# A minibinder against bacterial shikimate kinase

The target is a bacterial shikimate kinase, which phosphorylates shikimate on the way to the aromatic amino acids. The site is a hydrophobic patch where strands meet a helix, with charged side chains around its rim.

Target sequence: MKIILIIGFMGCGKTTYGKKIAERLSCNFVDLDNKIQEYSEMSISSIFEKFGENYFRTIEHKTFIKVLSDIKETTVIAAGGGIITNVANLKHIQNCLTVFLDIPWKYFEDRLPNLRETRPLIKSKTSKEIYELWLARKNYYNKYADLTIKITQNNNYEK

Starting binder, 76 residues: MSLEEEFLRDLVRFADGEIDEEEFHRRWDWEKVRETIKNLDVPNFEILYDFFSEELISGSEFLRSSGGLARRLLRR

This is the structural model for those sequences.
């Protein structure tokens, strides 16, 4: 079974780029955040607000396992930026071809006001705290990625 | 040693910088690479080859990433 897992920091274009990869490889595409919202019948923001991050990570893990168990054909999965921080996910991630979308910090720095509005994890964080989060997460992405794709302006359709 | 095992070891040598791409391809031209990956029947090698054949990654990026997979496979 061929499973391609797209990882990267929030707002890096995992869904947009993952759809393009799926189109080029003529295979299925799944957005894990969309599946979380579908199965929970709640937005991710509402889950964070009402139940907190630990509950979200539990639901994220359960949804990831269900999506993996339901796959019958080659599939690209776009995962949330925190998927690689939960130890329970790591053994399953190592069975995927994991693709890190590596985008320069300046890209995120330019988009911080919009990201704060839409991303509960960083809503109340300073720019310095977000940079530190980005840096810490980049270490995890590099550690677990099988393939790193450096995103430039020409390859980028992020919003 | 099987042809497949030799291929995996040469991928690791490339990734470690022991041989360059030209030296790798003297033994493993792209047709042999494709055939050997097919015979290995390892999904992640096939996915990487699909990325290369669809021009999502370069040949050098394919070989380097395949070296990482090869190292993990040889440890098993």
């Amino acid at each position: 079974m061929k499973i391609i897992l797209i990882i990267g920091f929030m707002g890096c274009g995992k869904t947009t780029y993952g759809k393009k990869i799926a189109e080029r490889l003529s295979c299925n595409f799944v957005d894990l955040d969309n599946k979380i919202q579908e199965y929970s019948e709640m937005s991710i923001s509402s889950i964070f607000e009402k139940f907190g991050e630990n509950y979200f990570r539990t639901i994220e893990h359960k949804t990831f396992i269900k999506v993996l168990s339901d796959i019958k054909e080659t599939t690209v999965i776009a995962a949330g930026g925190g998927i690689i921080t939960n130890v329970a996910n790591l053994k399953h991630i190592q069975n995927c071809l994991t693709v890190f979308l590596d985008i320069p910090w300046k890209y995120f720095e330019d988009r911080l006001p919009n990201l704060r509005e839409t991303r509960p994890l960083i809503k109340s964080k300073t720019s310095k705290e977000i940079y530190e989060l980005w840096l810490a997460r980049k270490n995890y992405y590099n550690k677990y990625a099988d393939l790193t794709i450096k995103i430039t302006q020409n390859n980028n359709y992020e919003k | 040693m099987s042809l497949e095992e030799e291929f995996l070891r040469d991928l690791v040598r490339f990734a470690d910088g022991e041989i360059d791409e030209e030296e790798f391809h003297r033994r493993w031209d792209w047709e042999k690479v494709r055939e050997t990956i097919k015979n290995l029947d390892v999904p992640n090698f096939e996915i990487l080859y699909d990325f290369f054949s669809e021009e999502l990654i370069s040949g050098s990026e394919f070989l380097r990433s395949s070296g990482g997979l090869a190292r993990r496979l040889l440890r098993r």

Binder helix 4 lays I47, L48 and F51 across the patch formed by target I4, I21, L25, L97, V99 and L147. The following loop adds L56 and I57, and helix 5 reaches target D146 through S65 and R72. All structures and binding changes here are computed predictions, not measurements. Each variant is a mutation of the best binder so far, the baseline, and is compared with it.

1. S65->K is computed to be strongly unfavorable. The serine, in helix 5, hydrogen-bonds to the backbone of target D146. With lysine the binder cannot be placed reliably, so there are no new contacts to interpret.

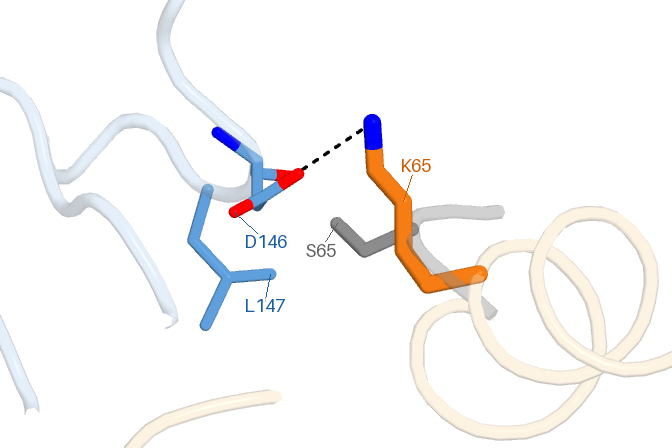
S65->K, with the old side chain in gray, the new one in orange, and target D146 and L147 in blue. The close-ups each come from a single predicted structure, whose polar contacts are dashed; the text goes by what most predictions agree on, which may be fewer bonds.

2. P43->Q lowers predicted affinity. This helix 4 proline only grazes target M1 and K2. Glutamine adds a hydrogen bond to the M1 backbone, but binder E46 stops packing against K2. A bond at the rim competes with water and may not repay the disturbance.

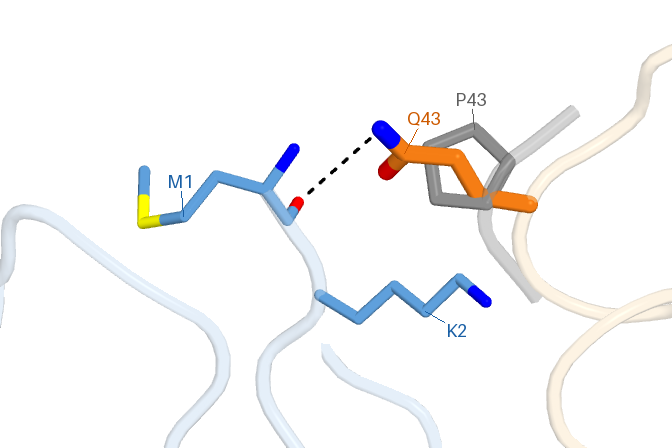
P43->Q beside target M1 and K2.

3. With P43->I, predicted affinity also falls. Isoleucine rests more fully on target M1 and K2, but binder N44 loses its hydrogen bonds to the backbone of target C96 and L97, and binder E46 again loses its packing. Proline's rigidity may help position its neighbors.

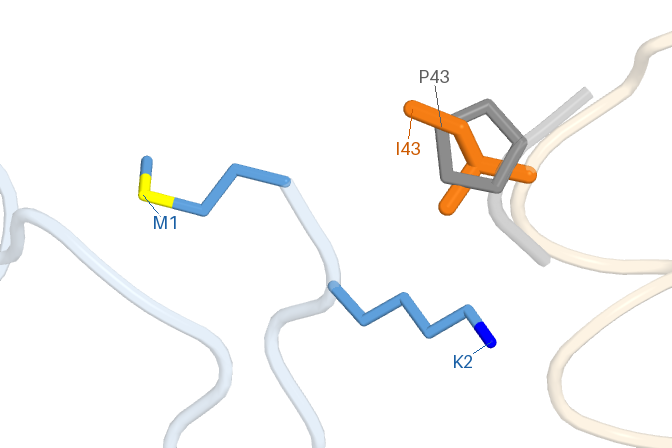
P43->I beside target M1 and K2.

4. F51->M raises predicted affinity and becomes the baseline. From helix 4, phenylalanine contacts target I4, I21, L25, V99 and L147, whereas methionine keeps only I21 and L147. However, binder L56 gains target K20 and I21, and binder S65 gains L147. A slimmer, flexible side chain probably lets the surrounding residues settle closer.

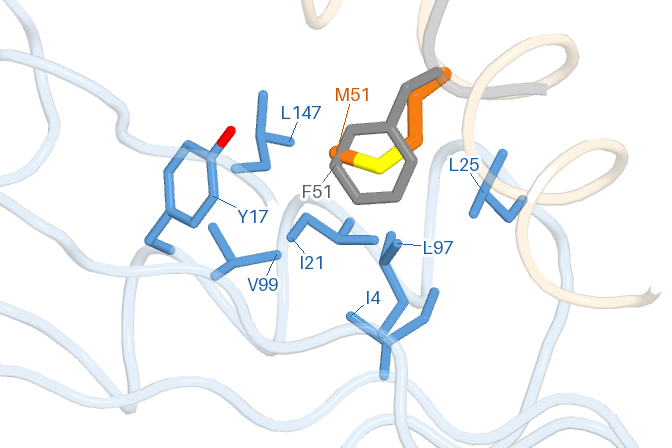
F51->M among target I4, Y17, I21, L25, L97, V99 and L147.

5. L56->F brings a large fall in predicted affinity. The loop leucine lies along the target helix, on K20, I21, R24 and L25. Phenylalanine trades L25 for Y17, while binder I57 gains target I149 and binder E46 stops packing on target K2. The ring may shift the loop, though these changes do not clearly account for so large a drop.

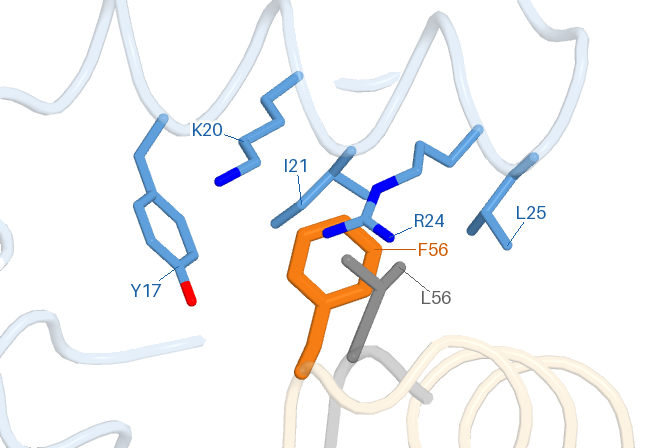
L56->F against target Y17, K20, I21, R24 and L25.

6. M51->I is computed to be unfavorable. Isoleucine keeps target L147 but loses I21, and binder L56 comes off target L25. Hydrophobicity alone seems insufficient here: a short, branched side chain probably lacks methionine's reach and adaptability.

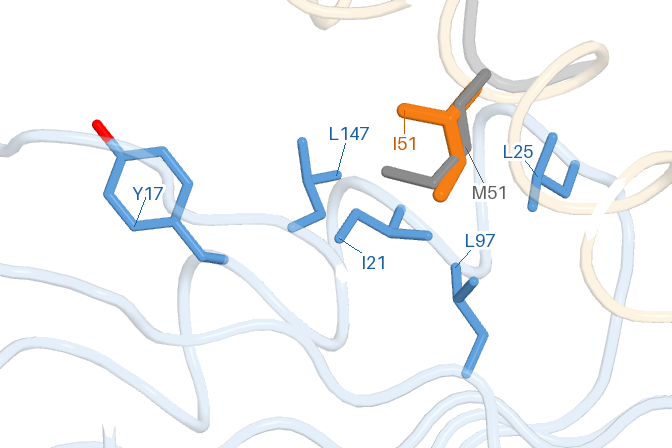
M51->I among target Y17, I21, L25, L97 and L147.

7. I47->A is computed to be favorable and joins M51 in the baseline. Alanine on helix 4 touches the same target residues as isoleucine: K2, I4 and L97. Binder M51 now reaches I4, and binder N44 gains a hydrogen bond to the backbone of target Q94 while moving its packing from L97 to C96. Less bulk may seat the helix better, enough to outweigh the loss of binder E46's salt bridge and packing with K2.

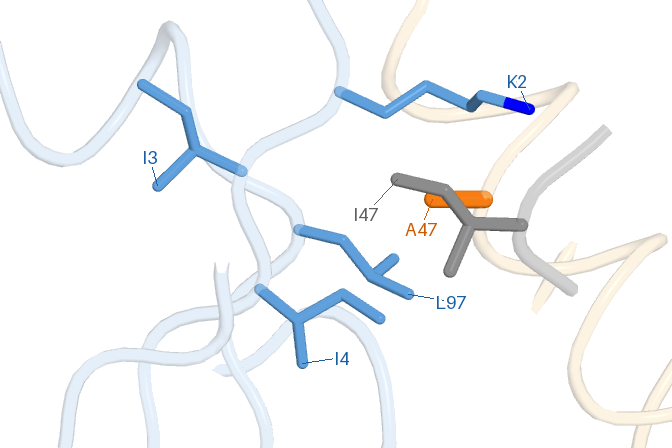
I47->A facing target K2, I3, I4 and L97.

8. L56->F, now on the A47 baseline, leaves predicted affinity about the same. The ring again gives up target L25, here gaining Y17 and K20. Binder D50, E54 and I57 pick up packing on target L25, R24 and I149, respectively, while binder M51 loses target I4. These gains may offset the ring's cost in this background. The baseline keeps leucine.

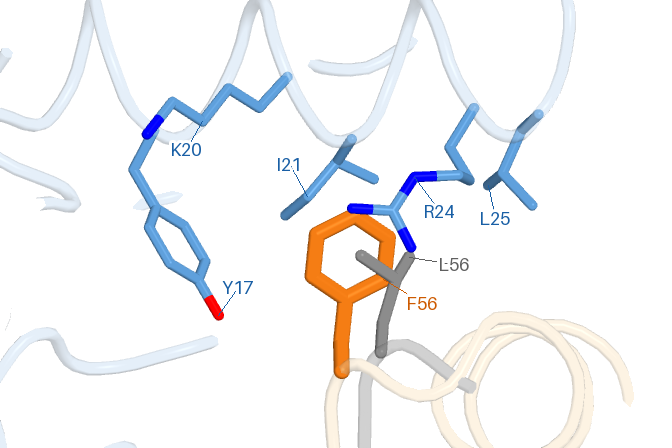
L56->F near target Y17, K20, I21, R24 and L25.

9. L56->I is computed to be neutral and is not kept. Both isomers contact target I21, R24 and L25, suggesting that this spot accepts a medium aliphatic side chain with either branching pattern.

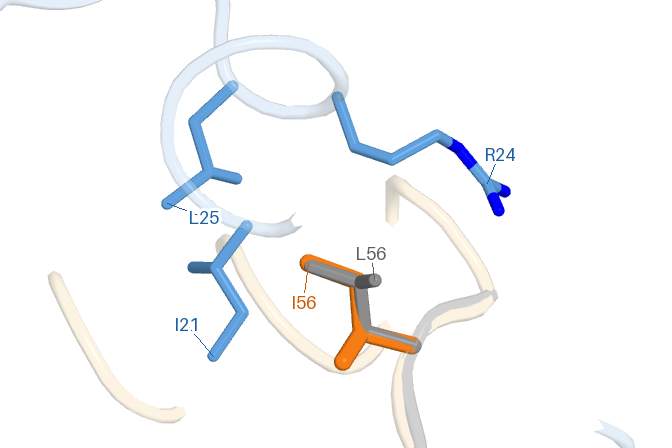
L56->I against target I21, R24 and L25.

10. L69->I makes no appreciable difference to predicted affinity, so leucine stays. From helix 5, leucine rests against target D146, while isoleucine only brushes D146 and L97. Close packing here appears dispensable.

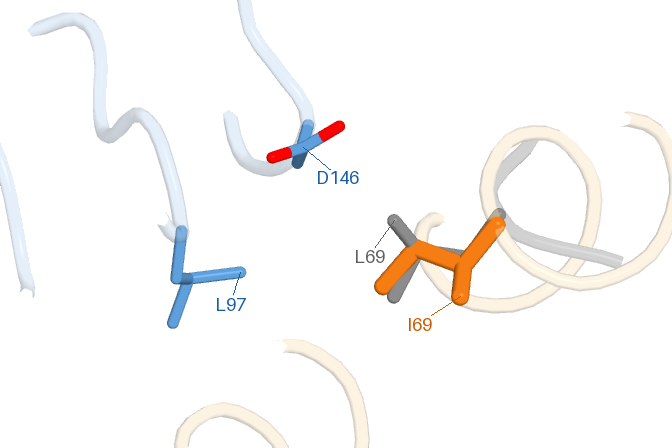
L69->I near target L97 and D146.

11. With S65->W, predicted affinity holds steady and the baseline is unchanged. Tryptophan keeps serine's contact with target L147 and adds T148, but binder M51 loses target I21. There seems to be room for bulk, with the gain at the edge perhaps canceled in the center.

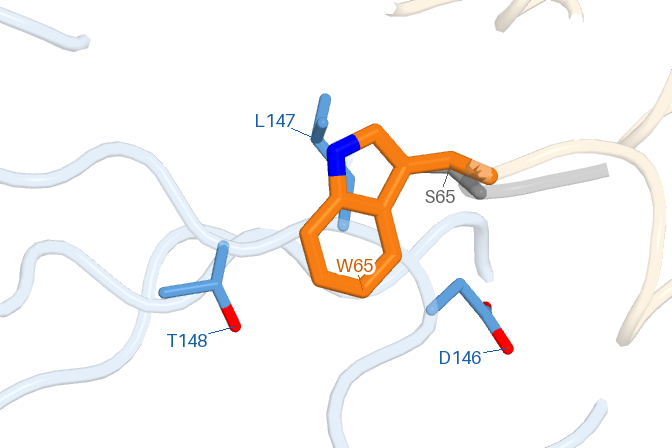
S65->W beside target D146, L147 and T148.

12. L69->N sharply lowers predicted affinity. Asparagine hardly reaches target D146, and binder N44 exchanges its hydrogen bond to target Q94 for a backbone bond and packing at L97. Since isoleucine loosens the D146 contact without penalty, the likelier cause is asparagine's polarity or its poor fit in a helix.

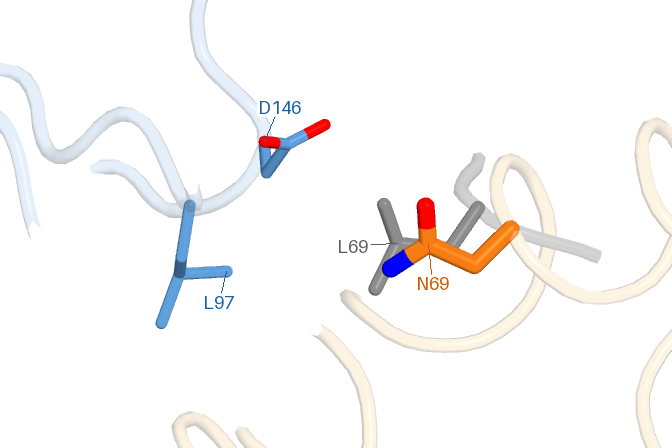
L69->N near target L97 and D146.

13. S65->K, on the current baseline, is again computed to be strongly unfavorable. Lysine still touches target L147, but binder M51 loses target I4 and I21, and binder L69 loses target D146. Because tryptophan is tolerated, charge is a more plausible cause than size. The nearby acid D146 already has a partner in binder R72, which might repel a second cation.

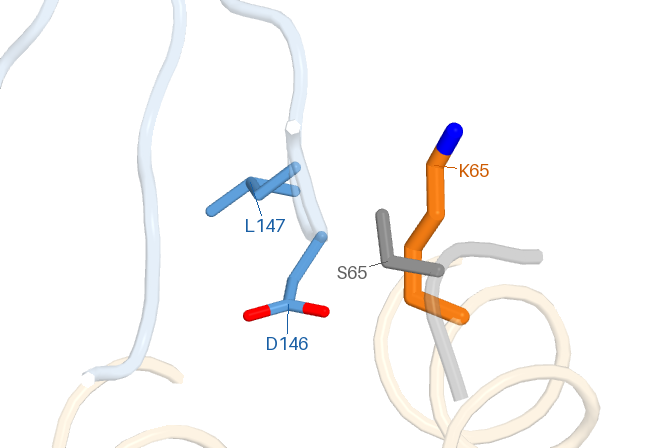
S65->K beside target D146 and L147.

14. Predicted affinity falls with I57->L. The loop isoleucine sits on target L147, whereas leucine meets I149 and the binder adopts a different pose. As the two are the same size, the shape of isoleucine probably helps hold the binder in register.

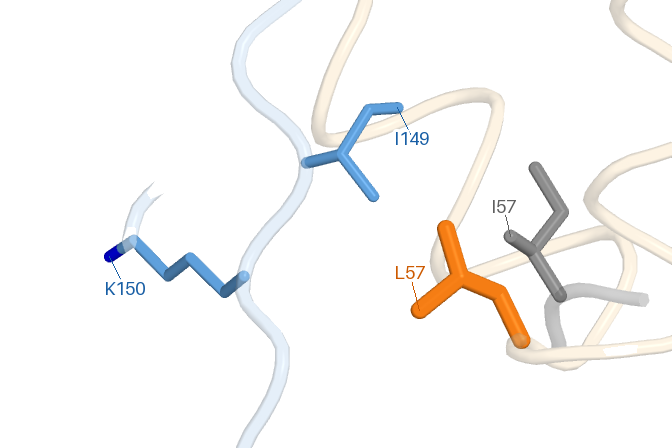
I57->L near target I149 and K150, with the old binder laid onto the new pose.

15. T36->V is computed to be neutral and is not carried forward. Neither side chain at this helix 3 position makes lasting contact with the target, which fits the lack of effect.

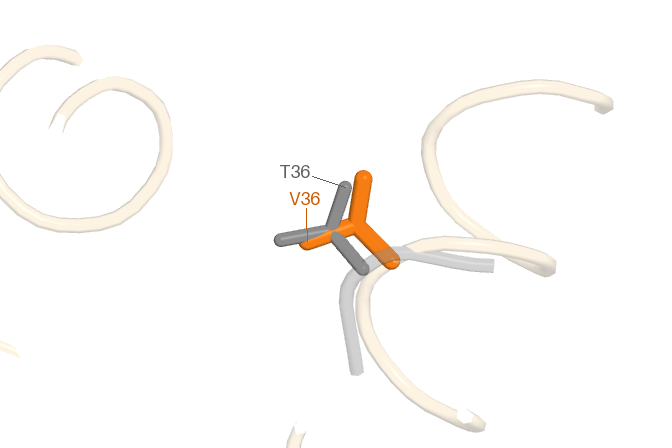
T36->V, with no target residue close enough to draw.

16. L56->W causes a steep fall in predicted affinity. Like phenylalanine, tryptophan reaches target Y17 and K20 and leaves L25. Binder E54 gains packing on target R24, and binder M51 loses target I4. The contacts resemble those of the tolerated phenylalanine on this baseline and do not explain the difference, though the larger ring may be harder to accommodate.

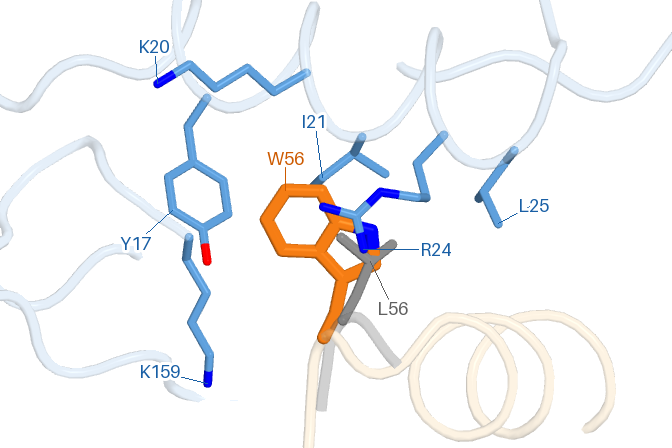
L56->W among target Y17, K20, I21, R24, L25 and K159.

17. I57->V is computed to be unfavorable. Valine, one carbon smaller, loses target L147 and finds no stable replacement, and the binder docks differently. Taken with the leucine variant, this suggests that both the length and the branching of isoleucine matter.

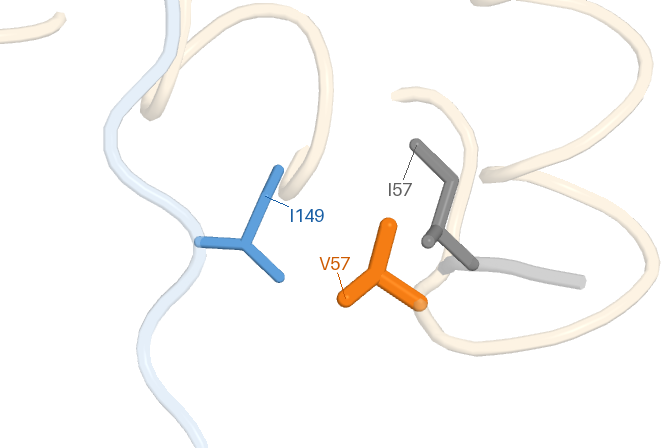
I57->V near target I149, with the old binder laid onto the new pose.

18. With E55->L, predicted affinity falls sharply. Either loop residue only skims target R24, yet the pose changes, so direct contacts offer little explanation. Glutamate may provide longer-range attraction to this basic rim, or favor the loop shape that presents binder L56 and I57.

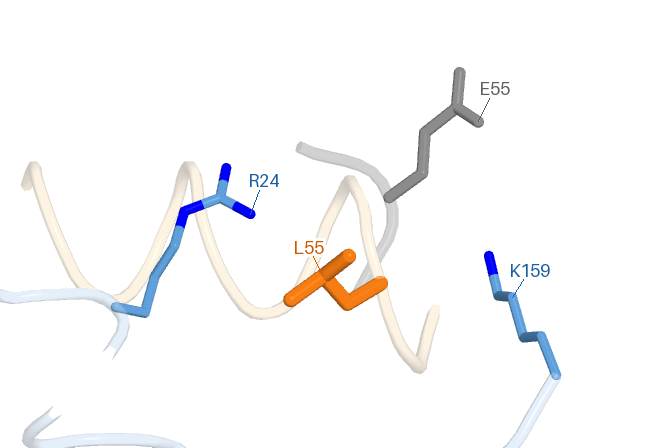
E55->L near target R24 and K159, with the old binder laid onto the new pose.

19. D50->F is computed to be highly unfavorable. The helix 4 aspartate forms a salt bridge with target K2, which phenylalanine exchanges for packing on L25. Binder P43 also loses target M1 and K2, and binder A47 loses target I4. With binder E46 no longer paired to K2, this bridge probably anchors that end of the helix.

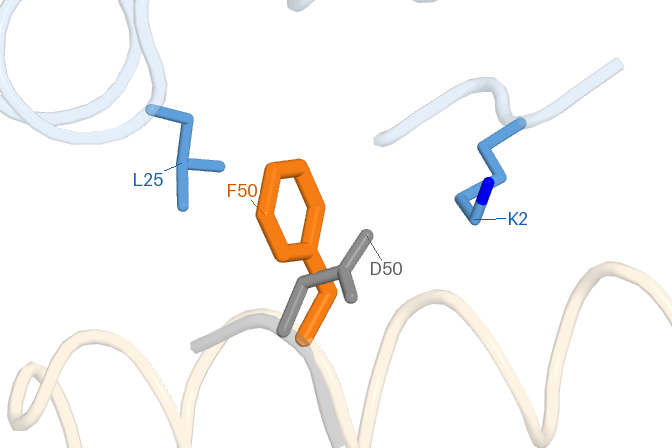
D50->F beside target K2 and L25.

The best design overall is I47->A/F51->M, with higher predicted affinity than the start and a confidently modelled interface.

Final sequence: MSLEEEFLRDLVRFADGEIDEEEFHRRWDWEKVRETIKNLDVPNFEALYDMFSEELISGSEFLRSSGGLARRLLRR

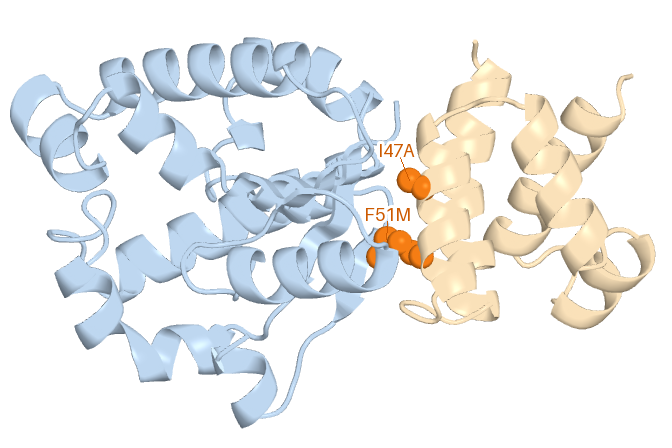
The final complex, with the target in pale blue, the binder in pale orange, and the mutated side chains A47 and M51 as orange spheres.

Against this target, the predictions favor a binder helix with modestly sized hydrophobic side chains: a small A47 over target I4 and L97, and a flexible M51 spanning target I4, I21 and L147. Binder L48, never varied, packs alongside them. In the loop, they favor leucine or isoleucine at 56 against the target helix, and specifically isoleucine at 57 on target L147.

Around this core, the modelled interface uses binder P43 at the target's N terminus, binder N44 bonded to the backbone of target Q94 and C96, and salt bridges from binder D50 to target K2 and from binder R72 to target D146. The roles of N44 and R72 rest on contacts alone. The predictions also favor keeping the acids at binder positions 50 and 55 and an aliphatic residue at 69. They argue against glutamine or isoleucine at 43, isoleucine at 47 or 51, phenylalanine at 51, lysine at 65, and aromatic rings at 56, which are neutral at best.